Engineer: The target is the transcriptional regulator TrmB from Metallosphaera: MDQITQTNYNTADRVAAKLVRCIYGLSPTTTEVLWRLWTSEKPITVEELIPLIGVPKVSLSLSLKRLYELGLVERRQRRSGTIKRGKGRFQFEYYVNKSKLLERFWNDMEEAYRKLTVDLAINRD

The starting nanobody, numbered sequentially along its chain, is: QLQLVESGGGLVQAGGSMRLSCAASRNIEDDSVGWHRQAPGKQRELVAKIFGEDTNYADSVKGRFTISRDNTKNTVYLQMNSLKVEDTAVYYCAAFDFFSFRDYWGQGTQVTVSS

Predicted starting complex, target first:
């Protein structure tokens, strides 16, 4: 189980994916949403994510809200096309800023390591 | 590369049960694995999905179908009970690999439910 070799983080590996889930307390569904956004070429709405993730819209919206509140994904308003009564309706589209996210991951992992070292007096050699 | 092989399909009477298996070429405990089906003239639809401890089902199969996984055999199962004629379809196993960011699909297994 622990025979996974060190890998380049630019290609999400299994160890890194497990650590991200643990550090941020993400459910499996929320983790999949994050990585689907990571691979996407363009920002994605909740409706566009439904066929990729395959969960009820409510669950998907909660996952996106969680990721946004944690600062792991970005969002912006997108016009929804045809609107009722002539007013525009906006819904959010979500995306990942990969460099910002990678920096966030490394900073948080470094902080976790530092807390473990202090709390458990673990030698670092 | 991940290879997926479905088995267990065939002909069954309405009200009967059937168990499909999806054998993977490697450990899949960290992958999102699902069963999809495509009936003649219809679009492929997700039926059931398992990822970690999370399971999800299409409304049309809730309470009748159960997805499960045996990581020691690298296999995901779909137990189908109380089968109906409308469950007739080709059933596909699919997995999303978080290492390669790719979806992998099996070749499908036919399930035919006769009245």
């Amino acid at each position: 189980m622990d025979q996974i070799t060190q890998t380049n983080y630019n290609t999400a590996d299994r160890v890194a994916a497990k650590l991200v889930r643990c550090i941020y307390g993400l459910s499996p569904t929320t983790t999949e949403v994050l990585w689907r956004l990571w691979t996407s070429e363009k920002p994605i709405t909740v409706e566009e994510l439904i066929p990729l993730i395959g969960v009820p819209k409510v669950s998907l919206s909660l996952s996106l809200k969680r990721l946004y509140e944690l600062g792991l994904v970005e969002r912006r308003q997108r016009r929804s096309g045809t609107i009722k009564r002539g007013k525009g309706r906006f819904q959010f589209e979500y995306y990942v800023n990969k460099s910002k996210l990678l920096e966030r991951f490394w900073n948080d992992m470094e902080e976790a390591y530092r807390k473990l070292t202090v709390d458990l007096a673990i030698n670092r050699d | 590369q991940l290879q997926l092989v479905e088995s267990g399909g065939g002909l069954v009477q309405a009200g009967g049960s059937m168990r499909l298996s999806c054998a993977a070429s490697r450990n899949i405990e960290d992958d999102s694995v699902g069963w999809h089906r495509q009936a003649p003239g219809k679009q492929r639809e997700l039926v059931a999905k398992i990822f970690g401890e999370d399971t999800n089902y299409a409304d049309s199969v809730k309470g009748r179908f159960t997805i499960s996984r045996d990581n020691t055999k690298n296999t995901v199962y779909l137990q189908m009970n109380s089968l109906k004629v409308e469950d007739t379809a080709v059933y596909y196993c699919a997995a999303f690999d978080f290492f390669s960011f790719r979806d992998y699909w099996g070749q499908g297994t036919q399930v035919t439910v006769s009245s």

Analyst: All structures and binding effects here are predicted by computation, not measured.

Engineer: What do the binder mutations Lys49His, Glu53Ile and Asp54Gln do together?

Analyst: They are predicted to be damaging. In the parent sequence, Lys49 and Glu53 form salt bridges with the target's Glu32 and Arg21, while Asp54 hydrogen-bonds to target Thr29. The mutant has no reliable pose, but losing those complementary charges is a plausible cause.

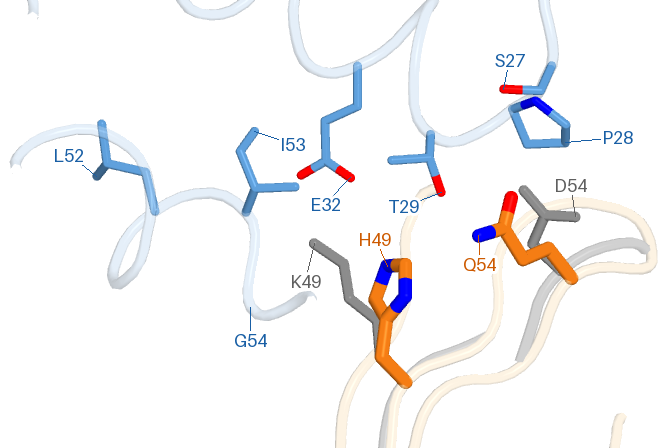
Lys49His and Asp54Gln overlaid on the parent pose near target Thr29 and Glu32, with old side chains gray, new ones orange and target residues blue. These views use one predicted model apiece and draw its polar contacts as dashes; only those that persist from model to model count as bonds in the text.

Engineer: What about Phe51Tyr, Gly52Ala and Asp54Trp?

Analyst: This mutant is predicted to be damaging too. All three original residues lie by target Pro28, with Phe51 also against target Thr31 and Glu32. Every replacement is larger, so crowding may be responsible, though the new arrangement is uncertain.

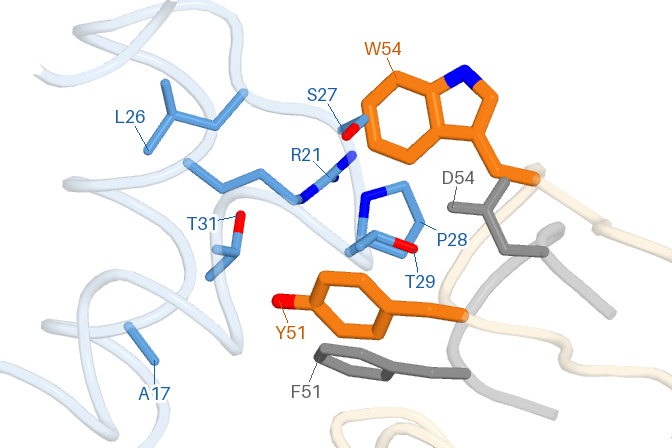
Phe51Tyr and Asp54Trp around target Pro28, Thr29 and Thr31.

Engineer: And Asp30Trp with Phe98Arg?

Analyst: The predicted effect is damaging. Asp30 pairs with target Lys18, and Phe98 rests against target Glu32 and Trp35. The mutant cannot be placed confidently, but removing an acid and adding a base probably suits this lysine- and arginine-rich surface poorly.

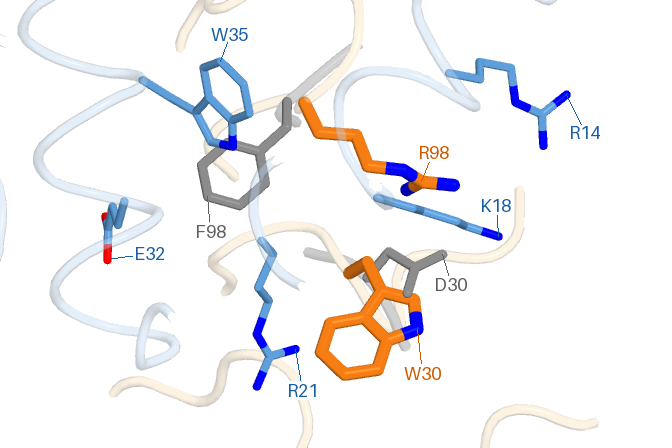
Asp30Trp and Phe98Arg with target Lys18, Glu32 and Trp35.

Engineer: How do Arg26Tyr, Lys49Tyr and Phe101His fare?

Analyst: They are predicted to be damaging, with no dependable pose. Replacing Arg26 removes a positive charge near target Arg14. That may be outweighed by losing the Lys49 salt bridge and putting polar histidine where Phe101 meets target Trp35, Trp38 and Thr39.

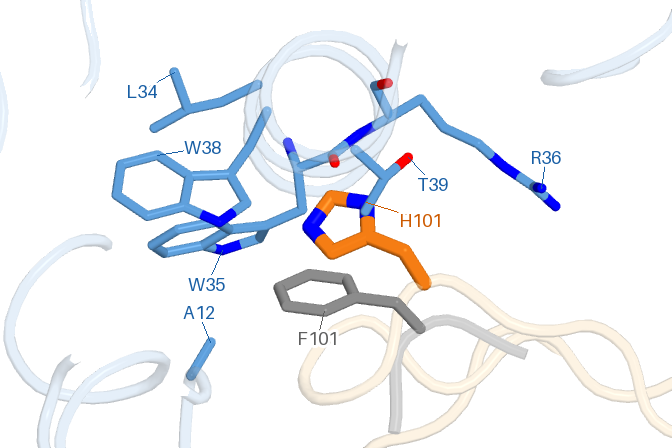
Phe101His overlaid on the parent pose beside target Trp35, Trp38 and Thr39.

Engineer: Suppose the mutations are Asp30Glu, Asp31Trp and Phe96Gln.

Analyst: Expect a damaging effect. Position 30 stays acidic, but tryptophan cannot reproduce the salt bridge from Asp31 to target Arg14, and glutamine lacks the ring that Phe96 lays against target Arg36. Either could matter, and the new contacts are unresolved.

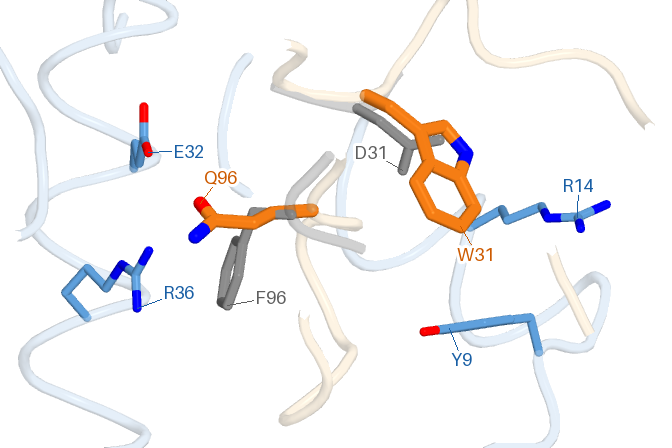
Phe96Gln and Asp31Trp near target Arg14, Glu32 and Arg36.

Engineer: What happens with Glu53Asp, Asp54Ile and Phe99Pro?

Analyst: The combination is predicted to be damaging, and its placement is unclear. Isoleucine's side chain cannot hydrogen-bond to target Thr29. Proline removes the ring touching target Asp13 and Arg14, and may also distort the binder's CDR3 loop.

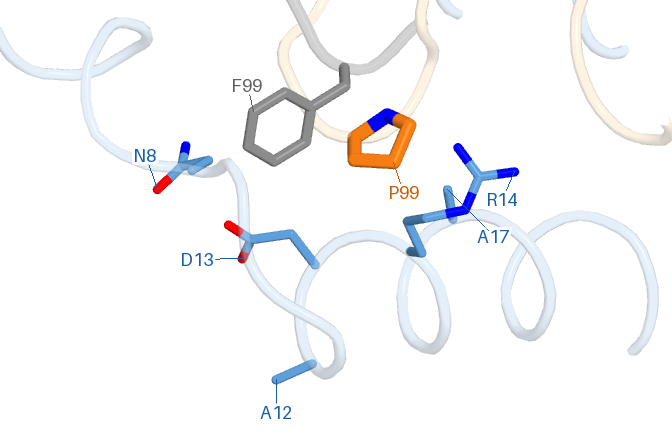
Phe99Pro beside target Asp13 and Arg14.

Engineer: How about Phe96Met and Phe101Ile?

Analyst: These are predicted to be damaging. The two rings cover the target helix from Trp35 to Thr39. Both replacements are hydrophobic, so shape may matter here, although there is no trustworthy pose to confirm it.

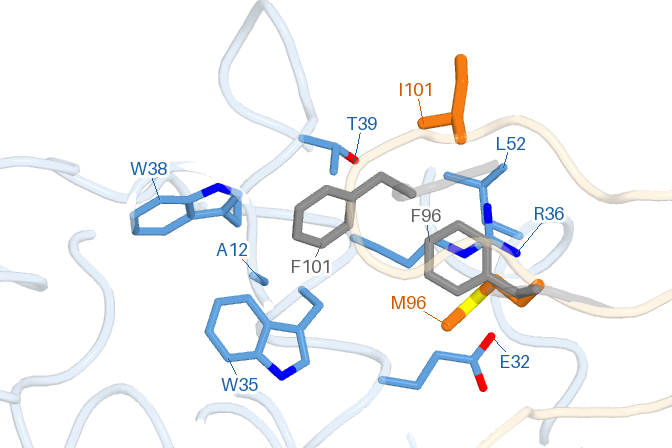
Phe101Ile and Phe96Met overlaid on the parent pose by target Trp35, Arg36 and Trp38.

Engineer: And Asp54Tyr with Asp103Phe?

Analyst: That pair also comes out as damaging in the prediction. Asp54 hydrogen-bonds to target Thr29, and Asp103 forms a salt bridge with target Arg36. Bulky neutral rings are probably poor substitutes, though where they settle is unknown.

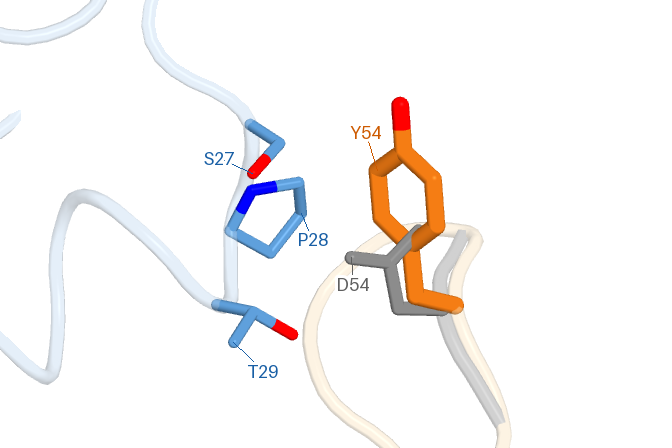
Asp54Tyr overlaid on the parent pose near target Ser27, Pro28 and Thr29.

Engineer: What do Arg26Tyr and Asp97Asn do?

Analyst: They are predicted to be tolerated, with essentially no change, so the parent sequence stays. Target Arg14 has a like-charged neighbour in Arg26 and a salt-bridge partner in Asp97, and neither replacement keeps a consistent contact. Losing a repulsion and an attraction may cancel out.

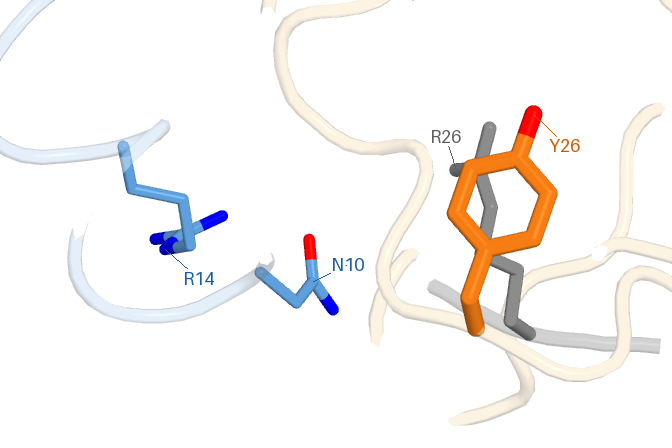
Arg26Tyr near target Asn10 and Arg14.

Engineer: What about Arg26Lys, Asn56Ile and Asp97Gly?

Analyst: This mutant is predicted to be damaging and has no clear pose. Here the positive charge at 26 remains while the acid paired with target Arg14 goes, which could explain the difference. Asn56 only grazes the target's Gly54 to Pro56 loop, so its contribution is hard to judge.

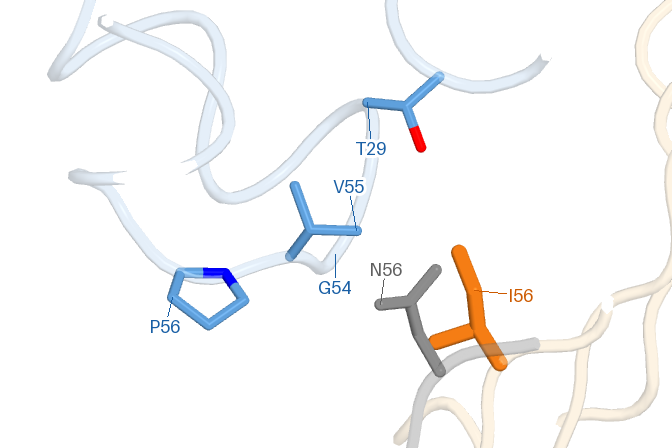
Asn56Ile beside target Gly54, Val55 and Pro56.

Engineer: How do Glu53Asp, Asn56Ala and Phe99Ser fare?

Analyst: They are predicted to be advantageous, and this mutant becomes the parent sequence. Asp53 gives up the salt bridge to target Arg21 and just brushes target Pro28, while Ala56 stays peripheral. Ser99 touches target Arg14, as phenylalanine does. All three side chains shrink, but the contacts do not explain the gain.

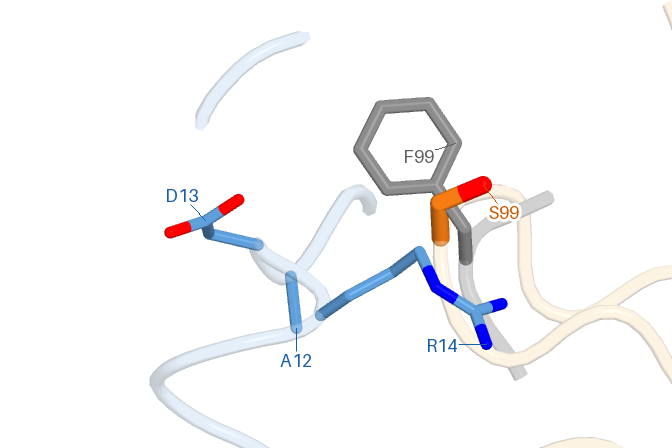
Phe99Ser with target Ala12, Asp13 and Arg14.

Engineer: From there, what do Arg26Ile and Asp103Leu do?

Analyst: They are predicted to be severely damaging, leaving no reliable pose. Isoleucine removes the like charge near target Arg14, but leucine cannot pair with target Arg36. As with Asp103Phe, the missing salt bridge is a likely contributor.

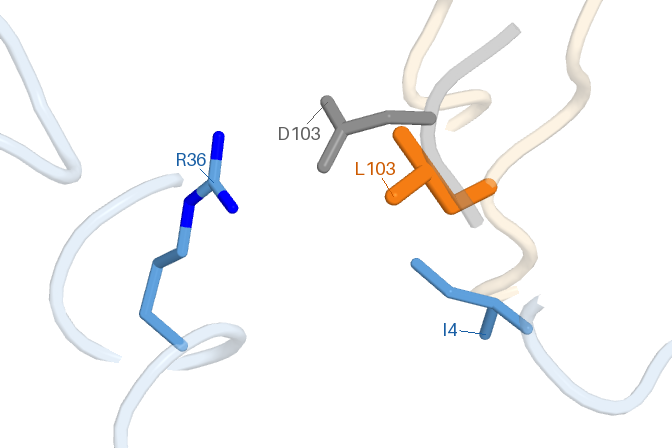
Asp103Leu near target Ile4 and Arg36.

Engineer: And Lys49Tyr with Phe96Val?

Analyst: A strongly damaging effect is predicted. Although close to target Arg36, Lys49 pairs with target Glu32 and hydrogen-bonds to the target backbone at Leu52 and Ile53. Phe96 lies against target Trp35 and Arg36. The new contacts are uncertain, but tyrosine lacks the charge and valine probably lacks the reach.

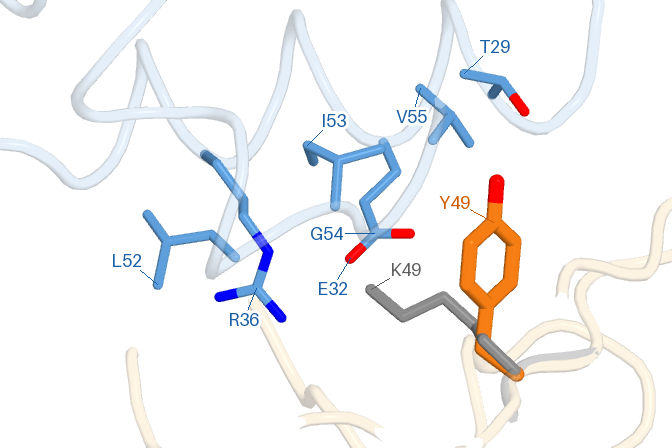
Lys49Tyr overlaid on the parent pose among target Glu32, Leu52 and Ile53.

Engineer: What about Ala56Asn and Phe101Leu?

Analyst: The pair is predicted to be advantageous and is carried forward. The restored Asn56 rests against target Val55, which alanine hardly reaches, and Leu101 keeps the contacts with target Trp35, Trp38 and Thr39. Closer contact at 56 may help, though neither mutation is tested alone.

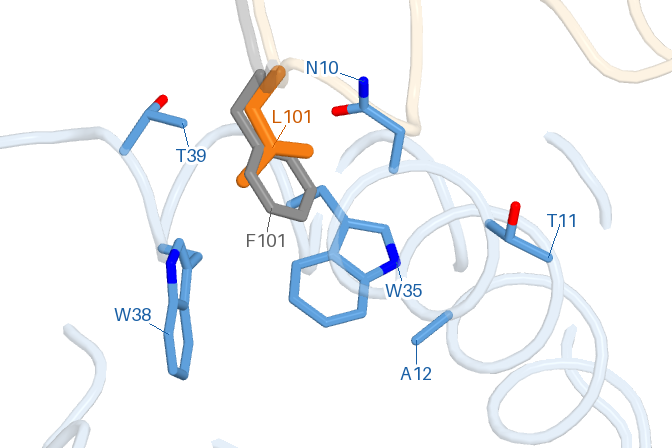
Phe101Leu against target Trp35, Trp38 and Thr39.

Engineer: What happens with Phe51Val, Ser99Asp and Leu101Phe?

Analyst: They are predicted to be highly advantageous, giving a new parent sequence with a shifted pose. Position 101 leaves target Trp38 and Thr39. Its phenylalanine now nestles among the target's Arg14, Ala17, Lys18, Arg21, Thr31 and Trp35, with a backbone hydrogen bond to Arg14. Val51 keeps contact with target Pro28 but not Glu32, and Asp99 leaves target Asp13 and Arg14 to graze Lys18.

Elsewhere, binder Lys49, Phe96 and Phe98 gain contacts with target Gly54, Glu32 and Arg21, respectively. The Arg26 repulsion and the Asp30 salt bridge both disappear. Burying a ring among the hydrocarbon stems of lysine and arginine plausibly helps, but the starting nanobody also has Phe101, so the shift presumably depends on other residues too.

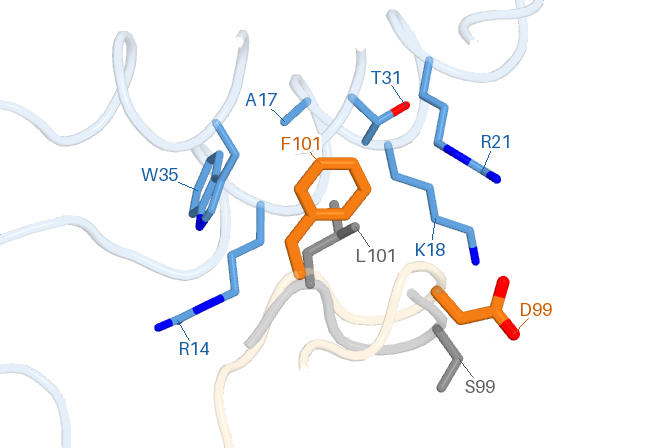
Leu101Phe and Ser99Asp, with the old binder overlaid on the new pose, near target Arg14, Lys18, Arg21 and Trp35.

Engineer: How about Val51Phe, Asp99Ser and Phe101Val?

Analyst: These are predicted to be very damaging. Earlier contacts return: Phe51 meets target Glu32, Ser99 meets target Asp13 and Arg14, and Val101 sits by target Trp35, Trp38 and Thr39. Arg26 again approaches target Arg14. This suggests that the arrangement enclosing Phe101 is valuable.

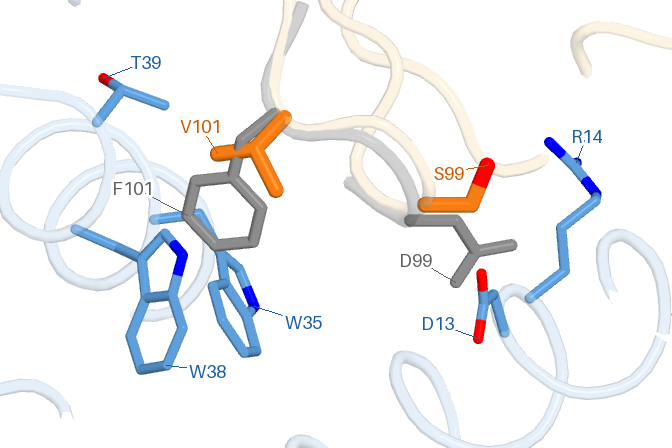
Phe101Val and Asp99Ser, with the old binder overlaid on the new pose, near target Asp13, Arg14 and Trp35.

Engineer: And Asp99Tyr with Arg102Glu?

Analyst: The mutant is predicted to be strongly damaging. Glu102 replaces a like-charge contact with a salt bridge to target Arg14, and position 99 trades a faint touch on target Lys18 for a backbone hydrogen bond to target Arg21. Those attractive contacts do not explain the loss, though the pose also moves.

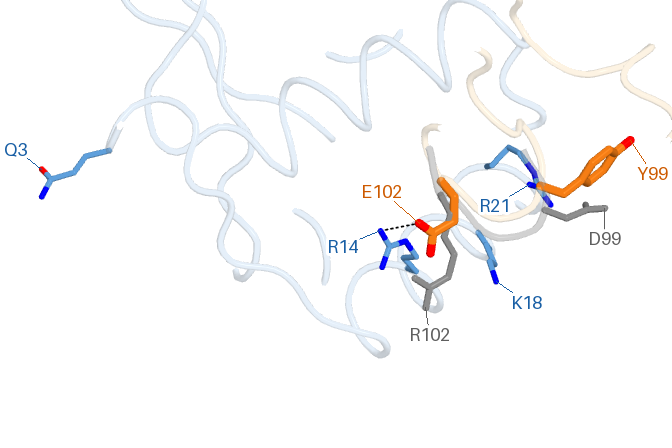
Asp99Tyr and Arg102Glu with target Arg14, Lys18 and Arg21.

Engineer: What do Lys49Asn, Phe101Asn and Arg102Asp do?

Analyst: Their predicted effect is severely damaging. In an altered pose, Asn49 has no salt bridge to target Glu32, Asn101 touches only target Thr39, and Asp102 loses contact with target Arg14. Phe98 also leaves target Arg21 and Pro28. Short polar residues apparently cannot hold this interface together, even with Asp30 again pairing with target Lys18.

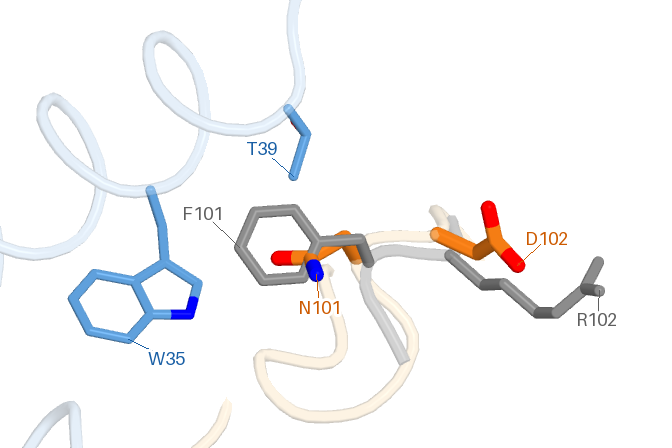
Phe101Asn and Arg102Asp, with the old binder overlaid on the new pose, near target Trp35 and Thr39.

Engineer: What about Lys49Tyr, Asn56Phe and Arg102Trp?

Analyst: They are predicted to be highly damaging. The original residues engage target Glu32, Val55 and Arg14, respectively. No convincing pose emerges, perhaps because the aromatic replacements add bulk while removing the Lys49 salt bridge.

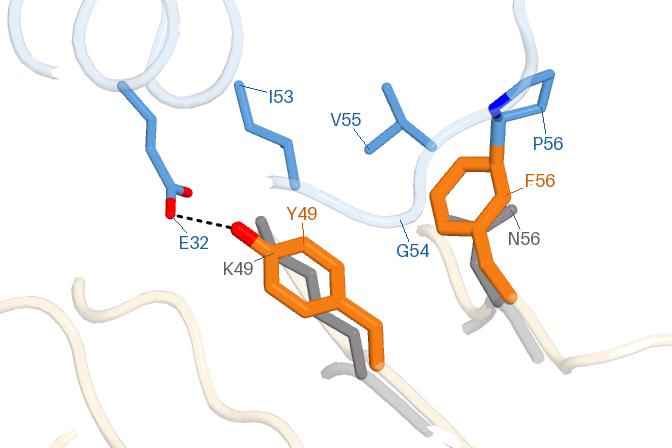
Lys49Tyr and Asn56Phe near target Glu32, Ile53 and Val55.

Engineer: Which sequence ranks best overall?

Analyst: The one carrying Phe51Val, Glu53Asp and Phe99Asp relative to the start. It is predicted to bind far better, with a confidently modelled interface: QLQLVESGGGLVQAGGSMRLSCAASRNIEDDSVGWHRQAPGKQRELVAKIVGDDTNYADSVKGRFTISRDNTKNTVYLQMNSLKVEDTAVYYCAAFDFDSFRDYWGQGTQVTVSS

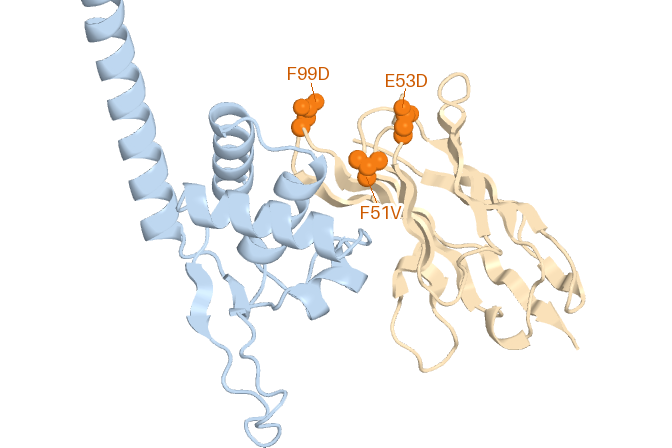
The whole final complex, with the target pale blue, the binder pale orange and the side chains that differ from the start as orange spheres.

Engineer: So what does this target want from a binder?

Analyst: The predictions favor an aromatic CDR3 supported by specific salt bridges. Phe101 fits between the target's Arg14 to Arg21 stretch and its Thr31 and Trp35. Phe96 covers target Glu32 and Trp35, and Phe98 spans target Arg21, Pro28, Thr31 and Glu32. Positive Lys49 pairs with target Glu32, which also hydrogen-bonds to binder Ser32, and negative Asp103 pairs with target Arg36. The favored pose has compact Val51 against target Pro28, Asn56 against target Val55, and Asp99 at the edge.

Because the mutations come in groups, individual roles are inferences. Still, the predictions argue against removing the charges at binder positions 49 and 103, replacing the rings at 96 and 98, or putting small or polar residues at 101. They also favor keeping Arg102, even though an acid looks like the natural partner for target Arg14.